# An antibody Fv against a Chryseobacterium TonB C-terminal domain-containing protein

The binder covers a surface made of two helical stretches, an adjoining strand region and several loops. This patch of the target, a TonB C-terminal domain-containing protein from Chryseobacterium, mixes nonpolar side chains with charges of both signs. All structures and binding outcomes here come from computation, and none has been measured.

Target sequence: MKKLIVLVLLISFAKVFAQENAMPNKEIVSSNNNIYEEVDKMPEYPGGLNLFRKNFSQNFDISKINGSGTMKSEVQFVISKEGMITDITVTGNNRSMNKEMERTIKALSITRWKPAEIKGYPVKYKFRLPMTMNL

Starting Fv: VH: QVELVQSGAEVKKPGESLKISCKGSGYDFTDLLIGWVRQAPGKGLEWMGIINARYSVTRYSPSFQGQVTISADKSISTAYLQWSSLKASDTAMYYCATRAPGYNEFAYWGQGTLVTVSS VL: DIALTQPASVSGSPGQSITISCTGTSSNIGAFDSVSWYQQHPGKAPKLMIYDVSNRPSGVSNRFSGSKSGNTASLTISGLQAEDEADYYCSSPTDNGPYRVFGGGTKLTVL

Predicted starting complex, target first:
Amino acid sequence: MKKLIVLVLLISFAKVFAQENAMPNKEIVSSNNNIYEEVDKMPEYPGGLNLFRKNFSQNFDISKINGSGTMKSEVQFVISKEGMITDITVTGNNRSMNKEMERTIKALSITRWKPAEIKGYPVKYKFRLPMTMNL
Amino acid sequence: QVELVQSGAEVKKPGESLKISCKGSGYDFTDLLIGWVRQAPGKGLEWMGIINARYSVTRYSPSFQGQVTISADKSISTAYLQWSSLKASDTAMYYCATRAPGYNEFAYWGQGTLVTVSS
Amino acid sequence: DIALTQPASVSGSPGQSITISCTGTSSNIGAFDSVSWYQQHPGKAPKLMIYDVSNRPSGVSNRFSGSKSGNTASLTISGLQAEDEADYYCSSPTDNGPYRVFGGGTKLTVL
Repeated sequence: MKKLIVLVLLISFAKVFAQENAMPNKEIVSSNNNIYEEVDKMPEYPGGLNLFRKNFSQNFDISKINGSGTMKSEVQFVISKEGMITDITVTGNNRSMNKEMERTIKALSITRWKPAEIKGYPVKYKFRLPMTMNL
Repeated sequence: QVELVQSGAEVKKPGESLKISCKGSGYDFTDLLIGWVRQAPGKGLEWMGIINARYSVTRYSPSFQGQVTISADKSISTAYLQWSSLKASDTAMYYCATRAPGYNEFAYWGQGTLVTVSS
Repeated sequence: DIALTQPASVSGSPGQSITISCTGTSSNIGAFDSVSWYQQHPGKAPKLMIYDVSNRPSGVSNRFSGSKSGNTASLTISGLQAEDEADYYCSSPTDNGPYRVFGGGTKLTVL
């Protein structure tokens, strides 16, 4: 069997430290619908991101992937202010891999995250999850 | 504030089908994870399963996989628990509950639906 | 599939402190800081008292506290009152699926 599976999870995390002594206008942060990639507190998956990666790998069904050689996909999804997975989009050069990436994120959507925060207020956060396969 | 209102009590015979409901209000239903919990008379709580109505994704505990069907109709903000063929051992109180925003816990509960299955 | 183990009953007098234990495994309580506790009075739906091991929802008395050590979680009720008489359930996620398990429940009697 010449299947080489390389699961490369690149999660874009940004640490943004807000100045604790100057509270911002909370109405501006709490009322906007902007989607952030840099936040004061990252969203938290119950059990940690390693468990998220484990659950992703266990749900991802390689048997649904058609093709050979190097295949790359990136799934993006938003963790809402309520901690829900929303706005799932996938890009990549293999249609069946893209479908399976999307299906796998949906399968993990029954777990609510702790949402990201800016200055103590929950905000929408975009995750990027690239994946490379060699078959 | 989230409110969950369940359908009324049911008295059924073995072999009959049943579908009970849980209507959510006070929040966007597609942002609620609706779970079902069973409590047999005089017994403890048993986690049955959960649904994400946004994506129609369900998950069951191993004990209930294949025993019941959890579904939702997001157009009327309602989740369902369904049996195709009831057994006397299905006699129990059934609660729907939702995981609250910001944490993965059942903070909001329906009032319960008593299902009695007897001949 | 492995239920969380709780004592069947505990009792205490008004004003005392009591502790209810909840013992699981490294696959549930030991793997997560997500233990919750529910109070259930007869004929009522459960009420969330503690989440994430030690946090109280808004409106829950500070007489209720939670902790965890290894595979065992504990609910402590200080200044015991008559209305605390109820059934108490712990709950935890598991690492083998996206579901939770409950403990068997503990009946608290206030004497």

Numbering is sequential along each chain and follows no antibody scheme. Binder residues carry VH or VL, and all others belong to the target. Each step alters the template, meaning the best design so far, and is compared with it.

## VH CDR1 and CDR2 around I110 and T86

The first step combines VH N52→S and VH V57→A. The asparagine hydrogen-bonds to the side chain and backbone of S109, while the valine rests against K106 and I110. Predicted binding strength is lower than for the template, which is kept. Neither smaller residue holds a lasting contact, and the binder shifts on the target. Lost reach is a likely cause, though the two effects cannot be separated.

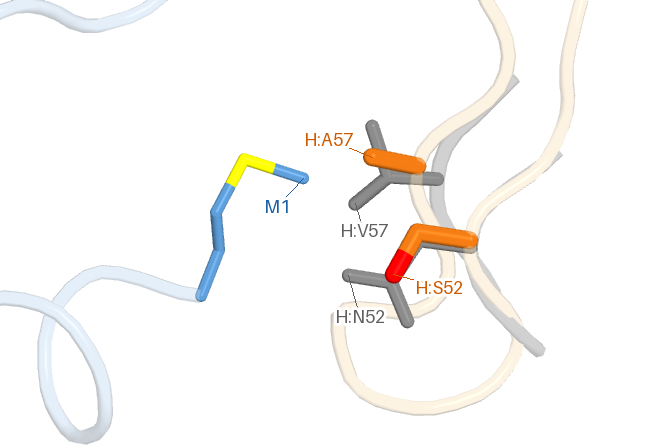
VH N52→S and VH V57→A with target M1, the old binder overlaid on the new pose (old side chains gray, new ones orange, target residues blue). The close-ups each come from a single predicted structure, whose polar contacts are dashed; the description keeps to bonds found in a majority of the models.

VH L33→A shortens a leucine that lies against M84, I110 and R112. The substitution sharply reduces predicted affinity and is dropped. No reliable bound arrangement emerges, which suggests that the leucine's nonpolar bulk helps seat the whole binder.

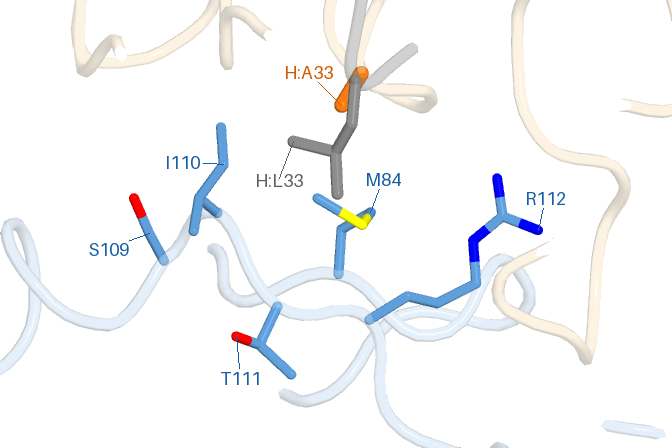
VH L33→A with target M84 and S109 through R112.

VH R54→Q replaces an arginine that leans on T86. The variant is expected to bind less strongly, so the template stands. Glutamine makes no persistent contact, although VH Y103 gains a backbone hydrogen bond to R112. Arginine's length may be what lets it reach the strand.

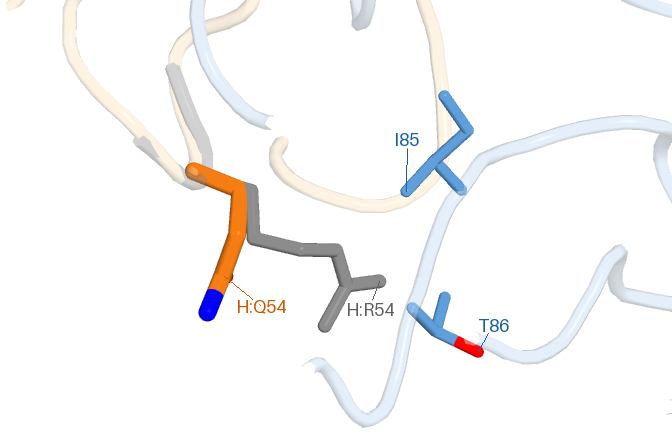
VH R54→Q with target I85 and T86.

## VH CDR3 facing R112

VH R99→E and VH N104→D arrive together. The arginine makes backbone-mediated hydrogen bonds with I110 and R112, while the asparagine only grazes R112. The computed effect on binding is favorable, and this variant becomes the template. VH E99 lies against R112 and forms a salt bridge with it, whereas VH D104 still only brushes it. Exchanging positive charge for negative beside a target arginine plausibly helps, but neither substitution is tested alone.

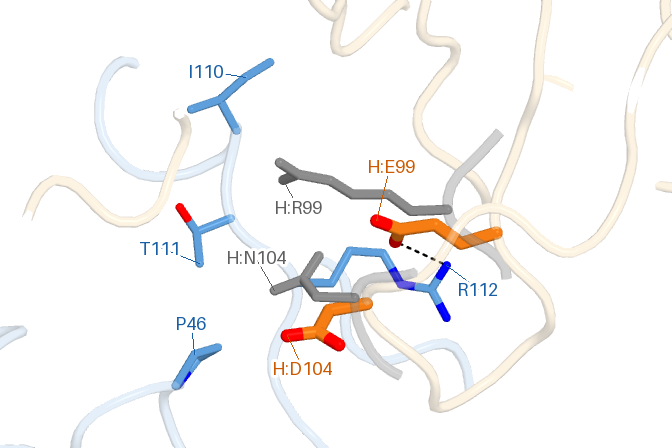
VH R99→E and VH N104→D with target P46, I110, T111 and R112.

## The VH loops over the strand and S109 through R112

VH N52→Y puts an aromatic ring in place of the amide that hydrogen-bonds to S109. Predicted binding is far weaker than for the template, and asparagine stays. The variant cannot be placed on the target with confidence. Taken with the earlier serine variant, this suggests a site that needs asparagine's particular size and hydrogen-bonding geometry.

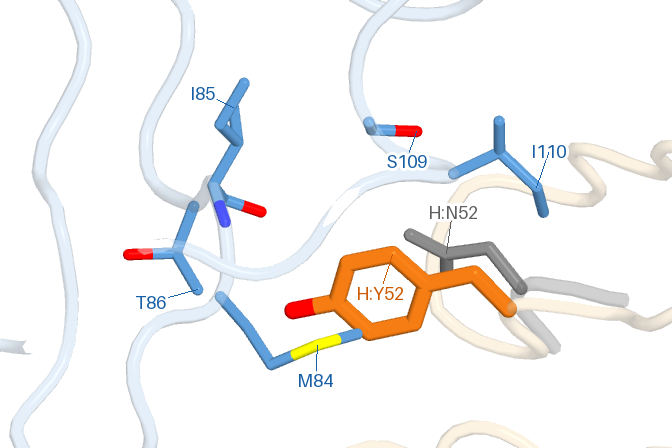
VH N52→Y overlaid on the earlier design's pose, with target M84 through T86, S109 and I110.

VH L33→K introduces a charge where leucine touches M84 and I110. The substitution greatly reduces modelled affinity and is discarded. The binder adopts a different pose, with lysine hydrogen-bonding to N134 and the backbone of L135. Burying a charge among nonpolar side chains is costly, which may explain the move. New hydrogen bonds alone are therefore poor evidence of improvement.

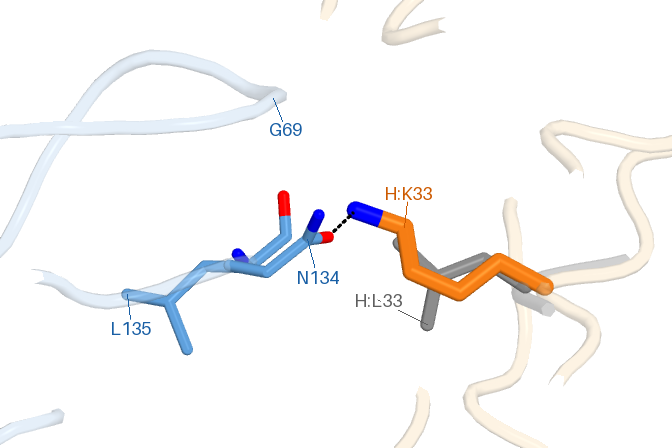
VH L33→K with target G69, N134 and L135, the old binder overlaid on the new pose.

The next step pairs VH R54→F with VH A100→Y. The arginine contacts T86, and the alanine has no regular partner on the target. This variant is predicted to bind less strongly, leaving the template unchanged. Phenylalanine loses T86, as glutamine does. Tyrosine meets R112 and makes a backbone hydrogen bond to it, but VH E99 loses its packing and salt bridge there. Either loss could account for the result.

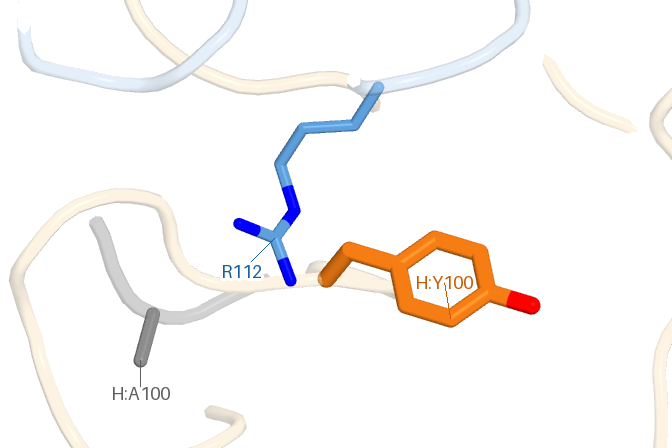
VH A100→Y with target R112, the old binder overlaid on the new pose.

VH L33→P again replaces the leucine against M84 and I110. The computed verdict is strongly unfavorable, so leucine remains. Proline keeps only M84, and although VH N52 picks up I110, VH V57 loses K106. Alanine, lysine and proline together suggest that this position needs a nonpolar side chain long enough to span M84 and I110.

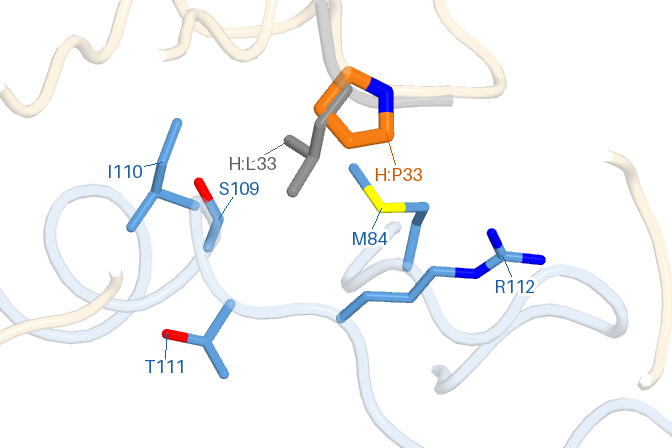
VH L33→P with target M84 and S109 through R112.

VH Y103→L alters a residue that makes a backbone hydrogen bond to R112. Predicted binding strength is about level with the template, and the substitution is not adopted. Leucine keeps the same bond, presumably because a backbone interaction has little need of the tyrosine ring.

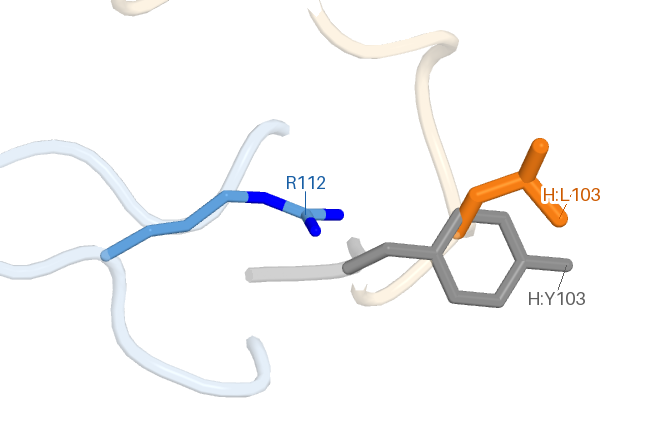
VH Y103→L with target R112.

## VH CDR1 beside E82

VH D31→Y replaces an aspartate that sits against E82, another negative residue. The substitution enhances predicted affinity and joins the template. Tyrosine lies across S80, E82 and M84 and makes a backbone hydrogen bond to R112. Nearby, VH Y27 gains packing and a hydrogen bond with E82. Relief of charge repulsion and broader surface contact probably both contribute.

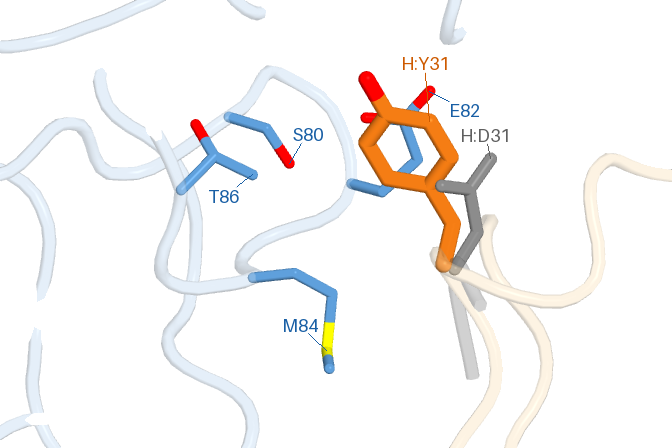
VH D31→Y with target S80, E82, M84 and T86.

## The VL loops

VL S58→T adds a methyl group to a CDR2 serine that has no sustained contact with the target. The variant is expected to bind about as strongly as the template, which is retained. Threonine finds no partner either, consistent with a position outside the interface.

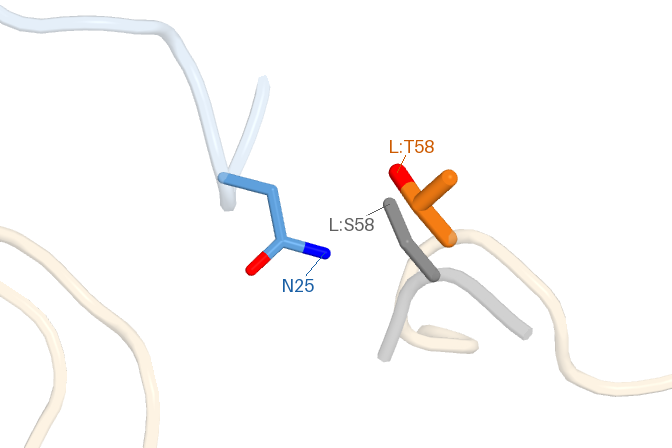
VL S58→T with target N25.

VL P98→L replaces a CDR3 proline resting on I110. The predicted effect is favorable, and the substitution is carried forward. Leucine contacts N55 instead, while VL N96 gains packing against L51 and a backbone hydrogen bond to N55. Removing proline's backbone constraint may let the loop settle against this helix.

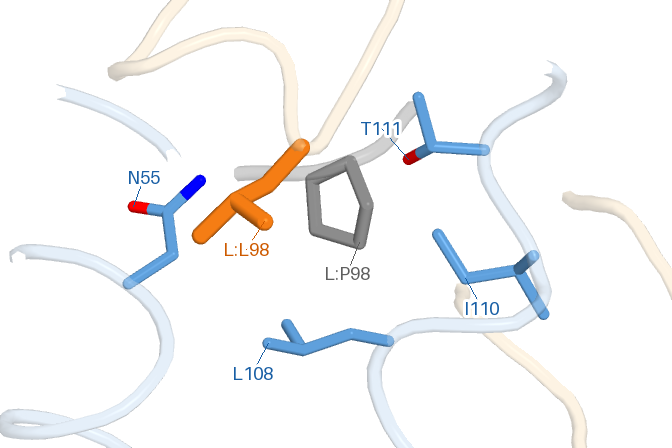
VL P98→L with target N55, L108, I110 and T111.

## VH CDR2 and CDR3 along E82 through I88

VH Y55→E is combined with VH Y103→R. The first tyrosine hydrogen-bonds to the backbone of I85 and nestles against I88, K106 and S109, while the second now only skims R112. Computed binding is weaker than for the template, so both tyrosines stay. Glutamate retains only K106, arginine makes a backbone hydrogen bond to R112, and VH L33 loses a contact with T111. The missing VH Y55 ring is a plausible cause, but this step does not isolate it.

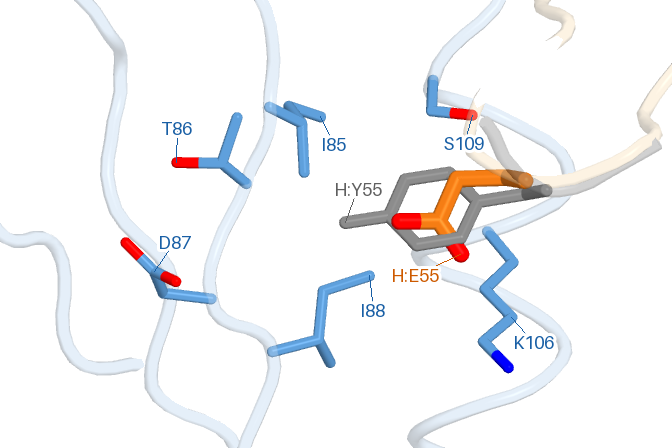
VH Y55→E with target I85 through I88, K106 and S109.

VH G102→N adds a side chain to a glycine whose backbone hydrogen-bonds to that of E82. The substitution is roughly neutral for predicted affinity and is not kept. Asparagine has no stable contact, but VH N52 gains packing against S109, as does VH D104 against R112. These gains may offset the lost bond.

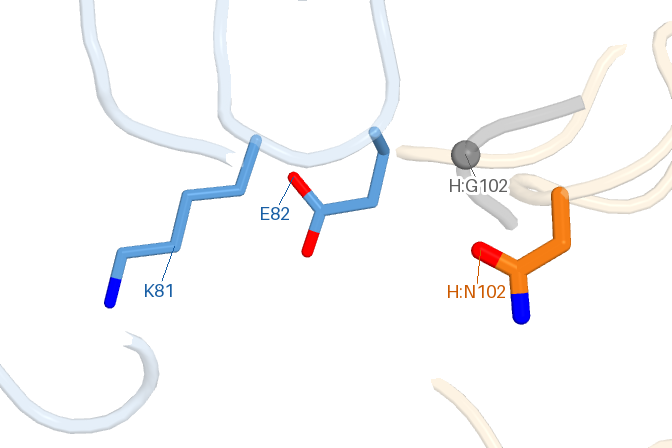
VH G102→N with target K81 and E82.

## The whole interface

The best design carries VH D31→Y, VH R99→E, VH N104→D and VL P98→L. It is predicted to bind far better than the starting Fv, with a confidently modelled interface.

Final Fv: VH: QVELVQSGAEVKKPGESLKISCKGSGYDFTYLLIGWVRQAPGKGLEWMGIINARYSVTRYSPSFQGQVTISADKSISTAYLQWSSLKASDTAMYYCATEAPGYDEFAYWGQGTLVTVSS VL: DIALTQPASVSGSPGQSITISCTGTSSNIGAFDSVSWYQQHPGKAPKLMIYDVSNRPSGVSNRFSGSKSGNTASLTISGLQAEDEADYYCSSPTDNGLYRVFGGGTKLTVL

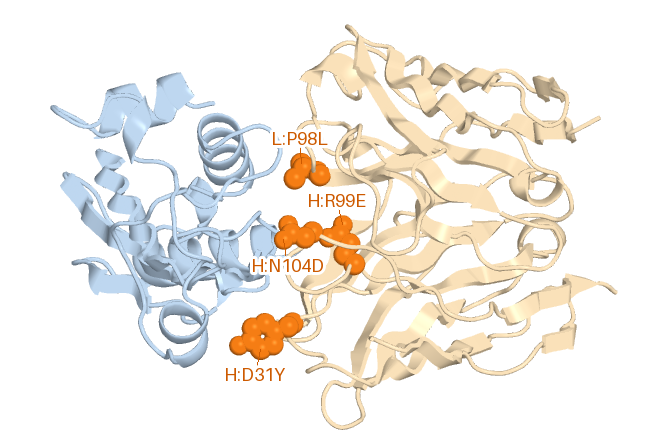
The final complex, with the target pale blue, the binder pale orange and side chains that differ from the start as orange spheres.

The predictions favor a nonpolar center, with VH L33 spanning M84 and I110, supported by VH I50 and VH V57 against I110. Beside it, they favor a compact amide at VH N52 for S109, a long arginine at VH R54 for T86, and probably an aromatic hydrogen-bond donor at VH Y55.

Around that center, they favor acidic residues facing R112 (VH E99 and VH D104, tested as a pair), an uncharged aromatic at VH Y31 beside E82, and leucine over proline at VL 98 near N55. VH 102, VH 103 and VL 58 tolerate the single substitutions tried, without predicted gain. The modelled results argue against shrinking or charging VH L33, putting proline there, crowding S109 with a large ring, or setting like charges against E82 and R112.